# Mutational analysis of an antibody Fv against a molybdopterin synthase subunit

The target is the molybdopterin synthase sulfur carrier subunit from unclassified Flavobacteriaceae.

Target sequence: MEMKLRYFGQLQEATGKKEEVLTEAFETLGNLRNFLVKRYPELNHVNFKIAQDNKIDSDSSSLSGNLIDLLPPFSGG

Starting Fv, numbered sequentially along each chain: VH: EVQLQQFGAELVKPGASVKISCKASGYTFTGYSMDWVKQSHGKSLEWIGDISPHYGFSVYNQKFKGKATLTVDKSSSTAYMELRSLTSEDTAIYYCARDNHSVPAHWGQGTSVTVSS VL: DIVMTQSPSSLSVSAGEKVTMSCKSSQSLLDEYYGKILLAWYQQKPGQPPKLLISGASTRESGVPDRFTGSGSGTDFTLTISSVQAEDLAVYYCQNYYQVPLTFGAGTKLELK

The predicted pose of the binder on its target:
């Protein structure tokens, strides 16, 4: 099953991408986070959040959708 | 359907700032990122950056960091770009464009900015 | 930054002729994981904004005539117009969307005799 990742703010700079598609399966958002940090080491410098279905979820959450947003820390704006 | 309304011309003096707008209609404004692109006379297109209306995050081409600032107003479905410290090198047509899957797909008609003393 | 190089800078042809123009990228635009080439083509007619013609190197956008065909591999791409019409007078740009910053070629100007 295809999963679309969208990168926002400084995460686009860290990955070089606006978005990408993965076909790998991940059980939890934490597993996805670990995969992305290994693929894009610059993500270790950012405490980024993962949102699915328009909701920020914890790393223990299961993947529940096919659209994942990767968000930098919010600065009030 | 998808429409991005830009106003056609701004005449400004060197050293000033200008803020140009891009009013969106025909789609859910917060659902798509908005790109800004510069086209100087007789030259190719340059990507300035993008902004997410939903989250408010923006990304800039390094060439335009410090020159351009991207903002949005969700209540009016309008994106803005402010250009500061204008010089003759900033004279160009500036487009807004809505992304489809990371590619700028729907374009406004452009705002012509002329910097002249 | 990914440099996009287009050739020729201009073409002058008669209506009904076949036209081929080239675009080269300084690095591969192939997403090897997904197997997609993240290259777009735009048409810009005089006095108009750019119009997206092709994405994914070969996928025509809705409403784009069948005479427009995109093809290519990871760094070498072509846009072909099988039978040029008078309305095709424009500058054609290729564009990288594989990584930021998004970058455009300098364009190929199509003129009709």
């Amino acid at each position: 099953m295809e999963m679309k990742l969208r990168y926002f703010g400084q995460l686009q700079e860290a990955t070089g991408k606006k978005e990408e598609v993965l076909t790998e399966a991940f059980e939890t958002l934490g597993n996805l986070r670990n995969f992305l940090v290994k693929r894009y080491p610059e993500l270790n410098h950012v405490n980024f959040k993962i949102a699915q279905d328009n909701k920020i979820d914890s790393d223990s959450s299961s993947l529940s959708g096919n659209l994942i947003d990767l968000l930098p820390p919010f600065s009030g704006g | 359907e998808v429409q991005l309304q830009q106003f056609g011309a701004e005449l400004v003096k060197p050293g000033a700032s200008v803020k140009i707008s891009c009013k969106a209609s025909g789609y859910t404004f917060t659902g798509y990122s908005m790109d800004w692109v510069k086209q100087s006379h007789g030259k190719s297109l340059e990507w300035i950056g993008d902004i997410s209306p939903h989250y408010g995050f923006s990304v800039y081409n390094q060439k335009f960091k410090g020159k351009a600032t991207l903002t949005v107003d969700k209540s009016s479905s309008t994106a803005y770009m402010e250009l500061r410290s204008l010089t003759s090198e900033d004279t160009a047509i500036y487009y807004c464009a809505r992304d489809n899957h990371s590619v700028p797909a729907h374009w406004g008609q452009g705002t012509s900015v002329t910097v002249s003393s | 930054d990914i440099v996009m190089t287009q050739s020729p800078s201009s073409l002058s042809v008669s209506a009904g002729e076949k036209v081929t123009m080239s675009c080269k990228s300084s690095q591969s635009l192939l997403d090897e994981y997904y197997g997609k080439i993240l290259l777009a083509w735009y048409q810009q007619k005089p006095g108009q904004p750019p119009k997206l013609l092709i994405s994914g190197a070969s996928t025509r956008e809705s409403g784009v005539p069948d005479r427009f065909t995109g093809s290519g591999s990871g760094t070498d791409f072509t846009l072909t117009i099988s039978s040029v019409q008078a309305e095709d007078l424009a500058v054609y740009y290729c564009q990288n969307y594989y990584q930021v910053p998004l970058t455009f070629g300098a364009g190929t100007k199509l003129e009709l005799k």

All structures and binding outcomes here come from computation rather than experiment.

## Trial 1

The mutations are VH Y55F + VH D99G + VL Y98T + VL L102I. VH Tyr55 hydrogen-bonds to target Asp69, and VL Tyr98 grazes target Gly16 and Lys17. Target Lys18 pairs with VH Asp99 and rests against VL Leu102.

The variant is predicted to bind far more weakly and yields no reliable pose. Losing both a salt bridge and a hydrogen bond is a plausible cause.

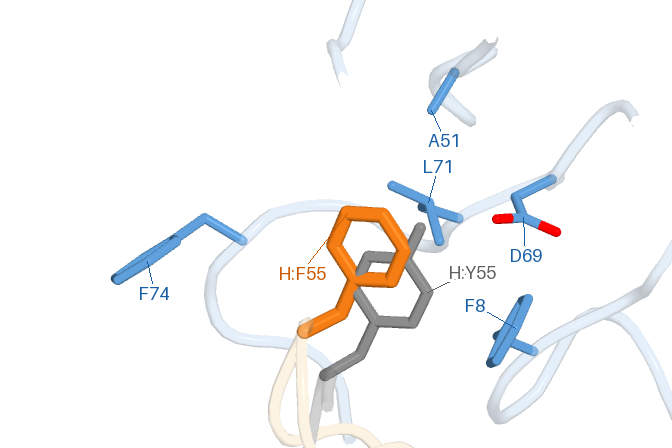
VH Y55F (old side chain gray, new orange) with target Phe8, Asp69 and Leu71 (blue). Here and below, any dashes link polar atoms that lie close in one sampled model; the text follows the consensus of the predictions, so the two can differ.

## Trial 2

VH Y55W + VL V100I alters a CDR-H2 tyrosine contacting target Phe8, Asp69 and Leu71, and a CDR-L3 valine contacting target Gln12 and Gly16.

The pair is expected to enhance affinity and enters the parent sequence. Both positions keep their hydrogen bonds, while VH Trp55 adds target Ala51, Asn54 and Phe74, and VL Ile100 adds target Glu13. The larger side chains probably bury more surface.

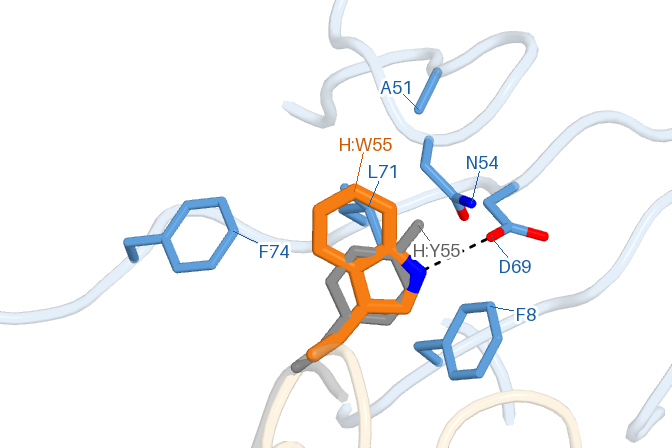
VH Y55W with target Phe8, Ala51, Asn54, Asp69, Leu71 and Phe74.

## Trial 3

This trial combines VH D35L + VH F57Y + VH V59L + VL Y34H. The original residues respectively touch target Lys18, the hydrophobic patch around Phe8, the Gly9 and Gln12 pair, and Glu2 and Val21.

The set is predicted to destabilize the complex severely. No dependable pose emerges, although replacing a carboxylate partner of target Lys18 with leucine may contribute.

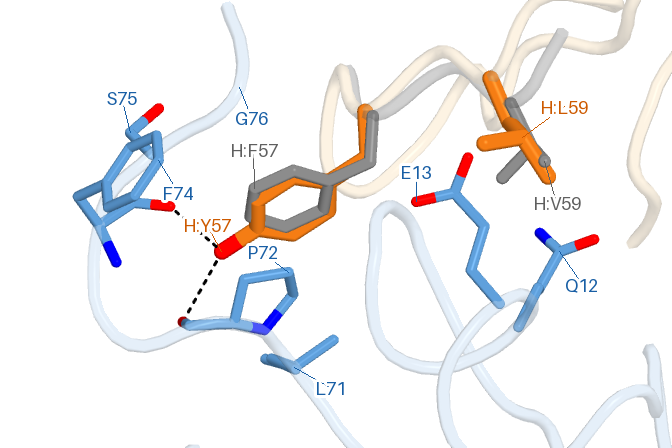
VH F57Y + VH V59L with target Gln12, Leu71, Pro72 and Phe74.

## Trial 4

VH H54R + VL Y33T replaces a CDR-H2 histidine and a CDR-L1 tyrosine that pack against and hydrogen-bond to target Asn54 and Arg39, respectively.

The variant is predicted to bind more tightly and becomes the parent sequence. Both hydrogen bonds persist, but VH Arg54 approaches the like-charged target Arg6, and some packing on target Arg39 and Phe74 disappears. These contacts do not explain the gain.

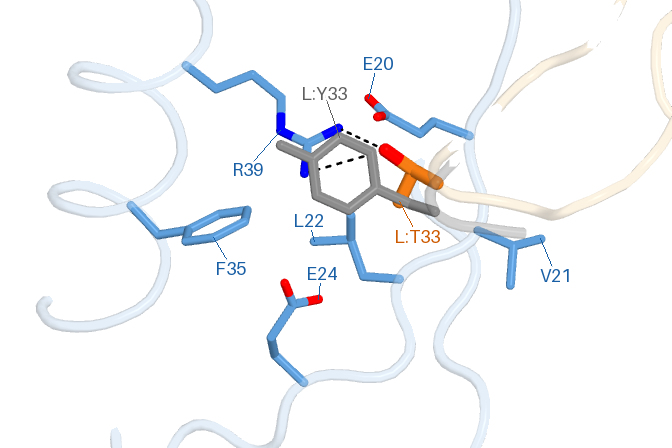
VL Y33T with target Leu22, Glu24 and Arg39.

## Trial 5

VL L38Y changes a CDR-L1 leucine with no persistent target contact.

The mutation is predicted to stabilize the complex and is retained. VL Tyr38 only brushes target Glu20 and Val21, but VL Tyr34 gains contacts with target Leu22, Thr23 and Glu24, while hydrogen bonds to target Glu19 and Arg39 are lost. The benefit may arise indirectly, through loop positioning.

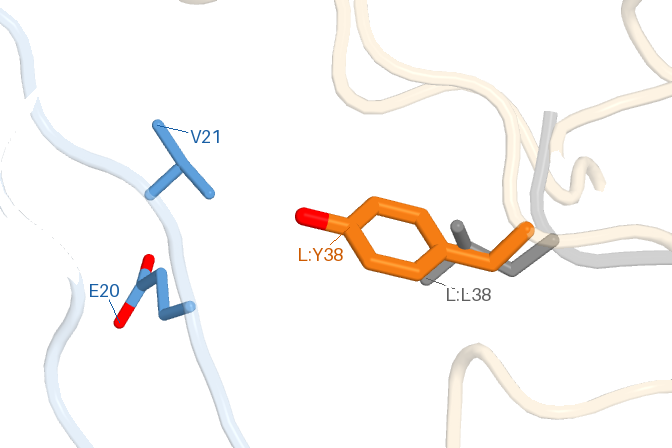
VL L38Y with target Glu20 and Val21.

## Trial 6

VL Q99K replaces a CDR-L3 glutamine that skims target Gly16.

Predicted affinity is essentially unchanged, and the parent sequence stands. Lysine makes the same marginal contact and finds no acidic partner.

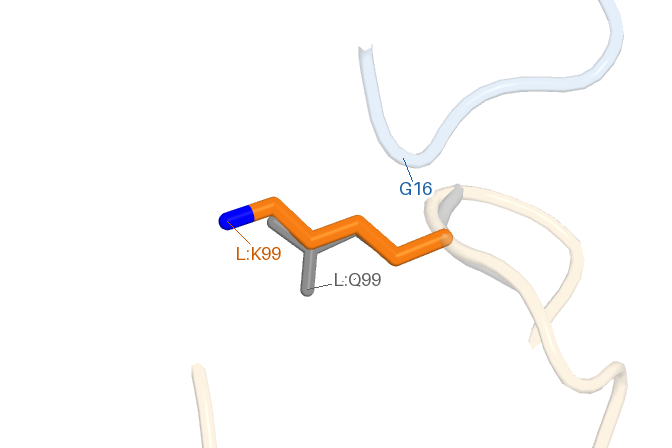
VL Q99K with target Gly16.

## Trial 7

In VH F57W + VL Y98L, the original phenylalanine covers target Phe8, Gly9, Leu71, Pro72 and Phe74, and the tyrosine lies against target Lys17.

The pair is expected to reduce affinity. VH Trp57 loses target Leu71, and VL Leu98 scarcely reaches target Lys17, suggesting a poorer fit at either or both sites.

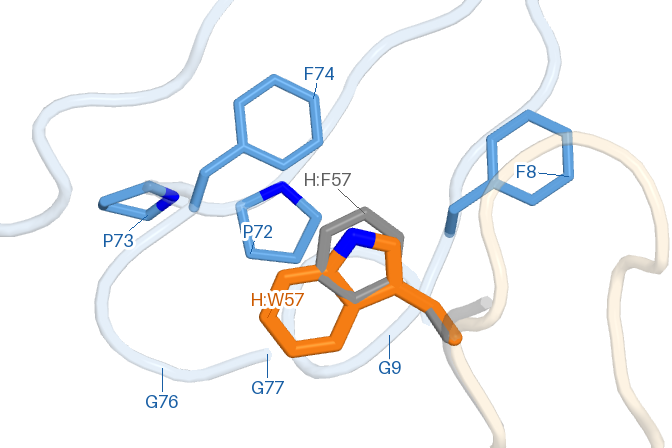
VH F57W with target Phe8, Gly9, Pro72 and Phe74.

## Trial 8

The mutations, all in VL, are Y34I + K36V + Y38L + I100T. VL Tyr34 spans target Val21 to Glu24, VL Lys36 pairs with target Glu2, and VL Tyr38 grazes target Glu20. VL Ile100 contacts target Gln12, Glu13, Gly16 and Lys18.

This variant is predicted to bind much more weakly. The salt bridge disappears, VL Ile34 touches only target Val21, and VL Thr100 keeps just its backbone hydrogen bond. The losses probably accumulate.

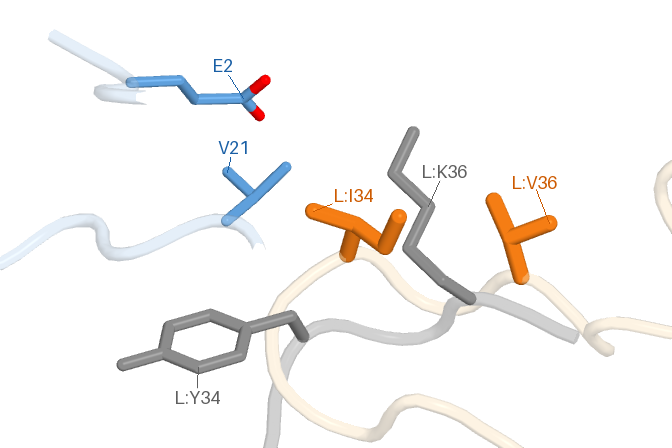
VL Y34I + VL K36V with target Glu2 and Val21, the old binder superimposed on the new pose.

## Trial 9

VL Y38E places a carboxylate where tyrosine lightly touches target Glu20 and Val21.

The mutation is predicted to destabilize the complex. VL Glu38 makes no lasting contact, and VL Lys36 loses its salt bridge to target Glu2. Extra negative charge probably suits this acidic surface poorly.

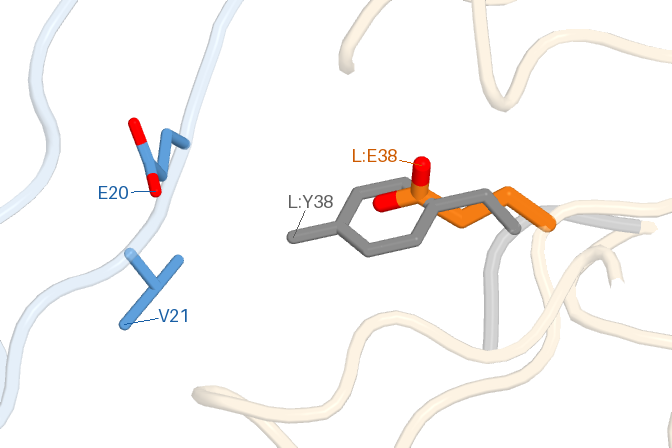
VL Y38E with target Glu20 and Val21.

## Trial 10

This trial introduces VH G31V + VH S58T + VH S102M + VL Y98R. VH Gly31 and VH Ser102 form backbone hydrogen bonds to target Arg6 and Glu19, respectively, with the serine also touching target Lys18. VH Ser58 grazes target Gly9, and VL Tyr98 contacts target Lys17.

The combination is expected to reduce affinity sharply. The backbone bonds survive, but VH Met102 loses target Lys18 and VL Arg98 sits near target Lys17. Lost packing and charge repulsion may both contribute.

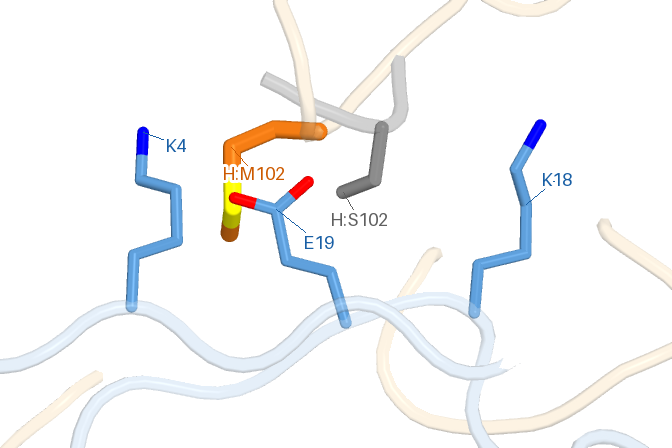
VH S102M with target Lys4, Lys18 and Glu19.

## Trial 11

VH F57I + VL D31K replaces the ring on the target Phe8 patch and a CDR-L1 aspartate near target Glu20.

Far weaker binding is predicted. VH Ile57 loses target Gly9 and Phe74. VL Lys31 pairs with target Glu20 but approaches target Lys17 and Arg39, and the bridge to target Glu2 breaks. These costs apparently outweigh the new ion pair.

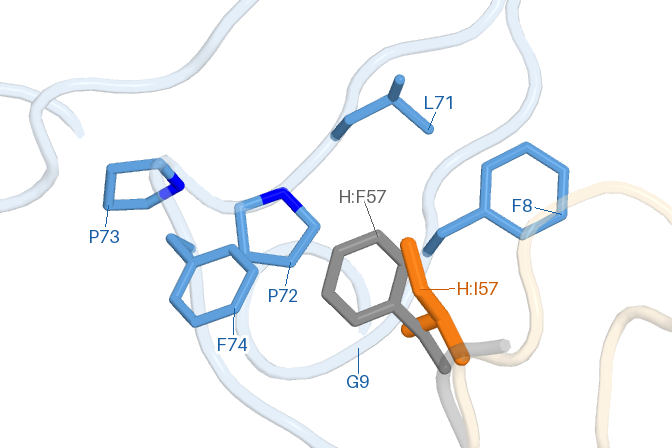
VH F57I with target Phe8, Gly9, Leu71, Pro72 and Phe74.

## Trial 12

VH W55Y + VL Y38L restores two starting residues, removing the indole around target Phe8 and the ring beside target Glu20 and Val21.

The reversion is expected to reduce affinity. VH Tyr55 still bonds to target Asp69 but misses target Ala51, Asn54 and Phe74, while VL Leu38 has no stable contact. This agrees with trials 2 and 5.

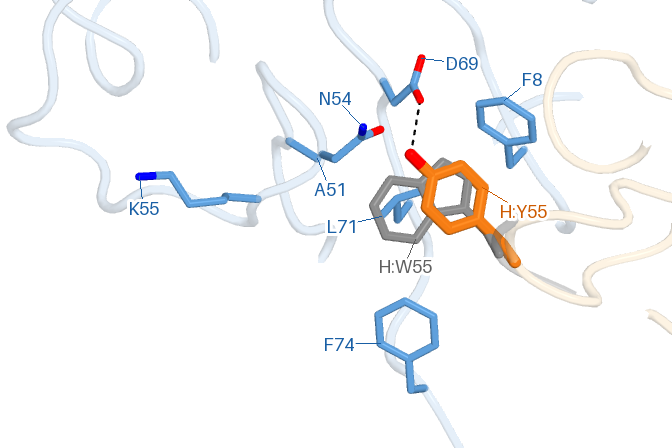
VH W55Y with target Phe8, Ala51, Asn54, Asp69 and Phe74.

## Trial 13

VL Y34T shortens a CDR-L1 residue that lies along target Val21 to Glu24 and hydrogen-bonds to the latter.

The variant is predicted to bind about equally well and is not adopted. VL Thr34 touches only target Val21, suggesting that the tyrosine's other contacts bring little net benefit.

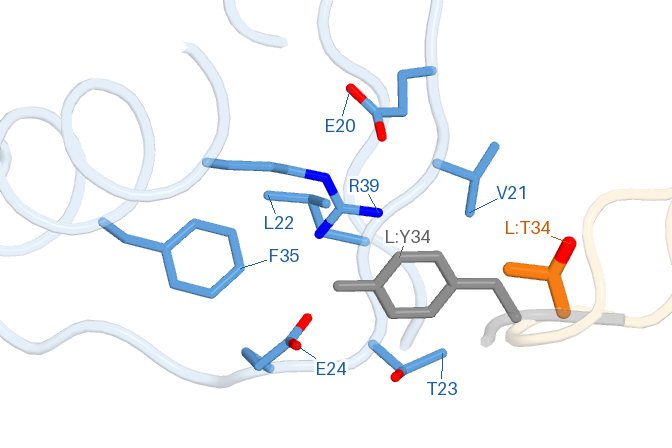
VL Y34T with target Val21, Leu22, Thr23 and Glu24.

## Trial 14

The mutations are VH S52P + VL Y34L + VL K36R + VL Y38S. VH Ser52 touches target Phe8, while the VL residues face target Glu2 and the stretch from Glu20 to Glu24.

The set is predicted to destabilize the complex greatly. VH Pro52 retains target Phe8 and VL Arg36 still pairs with target Glu2, but VL Leu34 keeps only target Val21 and VL Ser38 disengages. Losing VL Tyr38 may matter, and proline may distort CDR-H2, where VH Phe57 loses target Gly9.

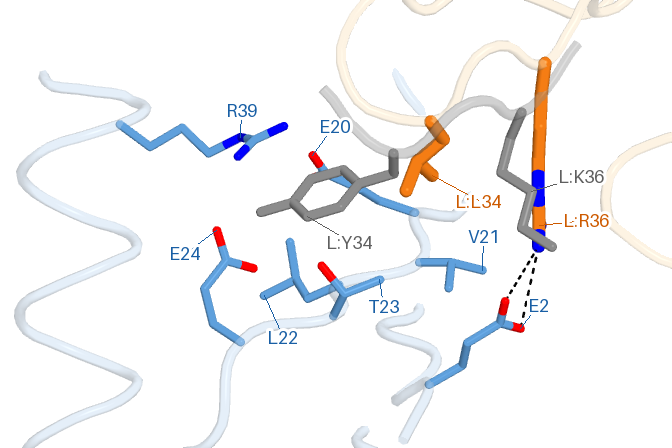
VL Y34L + VL K36R with target Glu2, Val21 and Glu24.

## Trial 15

VL I100E + VL L102I changes two CDR-L3 residues that pack against target Lys18, the first also against target Gln12, Glu13 and Gly16.

The pair is expected to reduce affinity drastically, and the complex cannot be modelled with confidence. A carboxylate beside target Glu13 plausibly replaces packing with repulsion, though VL L102I, also present in trial 1, may contribute.

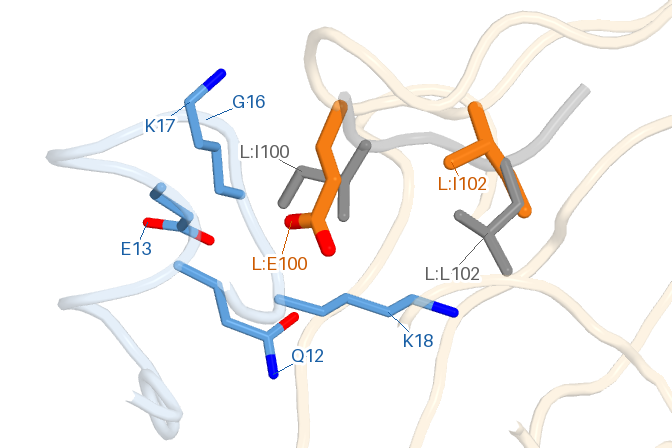
VL I100E + VL L102I with target Gln12, Glu13, Gly16 and Lys18.

## Trial 16

VH G31L + VH S102N alters the CDR-H1 glycine bonded to target Arg6 and the CDR-H3 serine against target Lys18 and Glu19.

The variant is predicted to bind more weakly. Both backbone hydrogen bonds remain, but VH Asn102 loses target Lys18, as methionine does in trial 10. This site may prefer a small side chain.

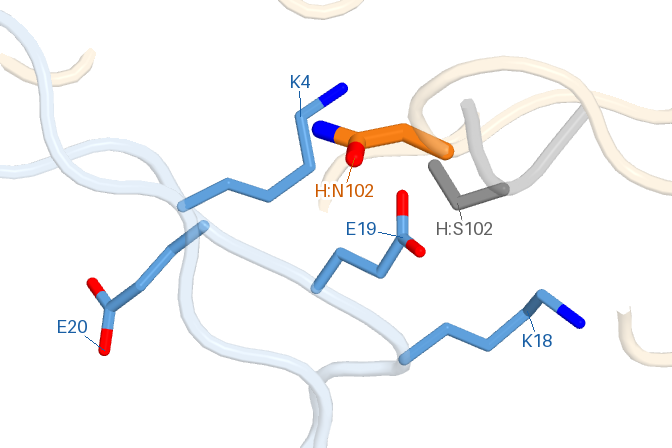
VH S102N with target Lys4, Lys18 and Glu19.

## Trial 17

VH W55M replaces the tryptophan that hydrogen-bonds to target Asp69 and contacts target Phe8, Ala51, Asn54, Leu71 and Phe74.

This mutation alone is predicted to destabilize the complex strongly. VH Met55 retains only target Phe74, and neighbouring VH Arg54 and VH Phe57 also lose packing. A flexible thioether apparently cannot replace a broad ring bearing a hydrogen-bond donor.

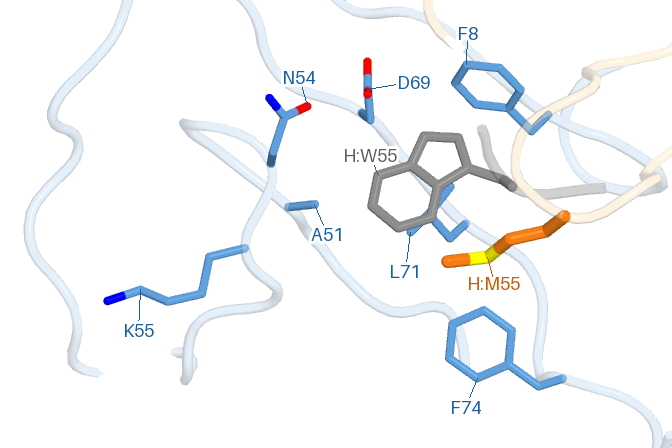
VH W55M with target Phe8, Asp69, Leu71 and Phe74.

## Trial 18

This trial combines VH G31D + VH S102A + VL Y34S + VL G35N. VH Gly31 bonds to target Arg6, VH Ser102 meets target Lys18 and Glu19, and VL Tyr34 spans target Val21 to Glu24. VL Gly35 has no regular partner.

The set is expected to enhance affinity and is retained. VH Asp31 and VH Ala102 preserve the earlier contacts, VL Ser34 keeps only target Val21, and VL Asn35 stays unengaged. Aspartate may complement target Arg6 electrostatically, but no new contact explains the gain, and no mutation can be credited individually.

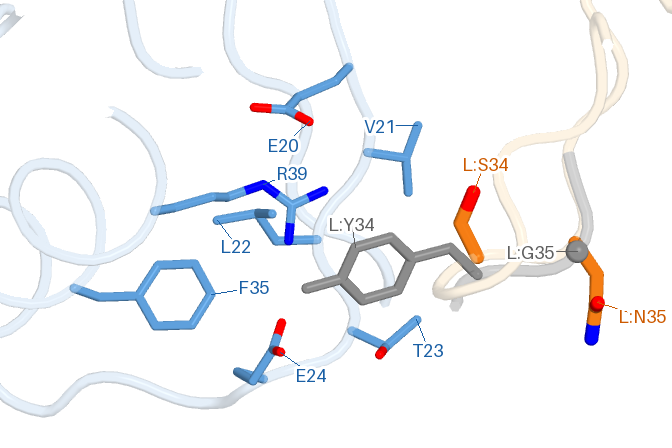
VL Y34S + VL G35N with target Val21, Leu22, Thr23 and Glu24.

## Final design and target preferences

The best design comes from trial 18 and is predicted to bind far more tightly than the starting Fv. It carries G31D + H54R + Y55W + S102A in VH and Y33T + Y34S + G35N + L38Y + V100I in VL.

Final sequence: VH: EVQLQQFGAELVKPGASVKISCKASGYTFTDYSMDWVKQSHGKSLEWIGDISPRWGFSVYNQKFKGKATLTVDKSSSTAYMELRSLTSEDTAIYYCARDNHAVPAHWGQGTSVTVSS VL: DIVMTQSPSSLSVSAGEKVTMSCKSSQSLLDETSNKIYLAWYQQKPGQPPKLLISGASTRESGVPDRFTGSGSGTDFTLTISSVQAEDLAVYYCQNYYQIPLTFGAGTKLELK

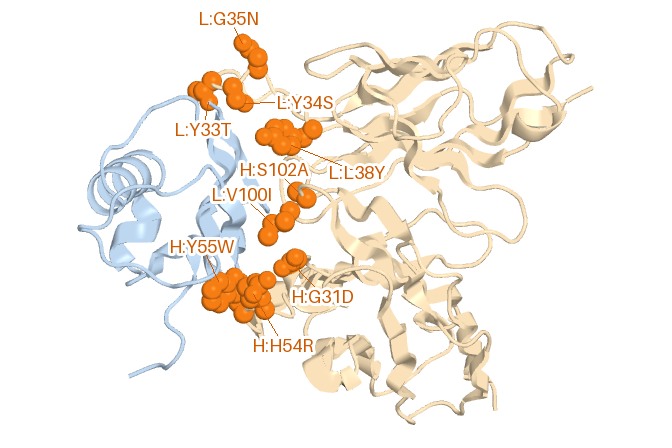
The final complex, with the target pale blue, the binder pale orange and side chains that differ from the start as orange spheres.

The predictions favor aromatic CDR-H2 residues over target Phe8 and Leu71: tryptophan at VH 55, donating a hydrogen bond to target Asp69, and phenylalanine at VH 57. They also favor surrounding target Lys18 with the carboxylates of VH Asp35, VH Asp50 and VH Asp99, the aliphatic VL Ile100 and VL Leu102, and a small residue at VH 102. In CDR-L1, the preferred designs have VL Tyr38 and pair VL Lys36 with target Glu2, whereas VL 34 tolerates small polar residues.

Single mutations argue against methionine at VH 55 and glutamate at VL 38. Less certainly, because the evidence comes from combined mutations, the predictions disfavor removing the aspartates around target Lys18, replacing VH Phe57, enlarging VH 102, or placing like charges beside target Glu13 and Lys17.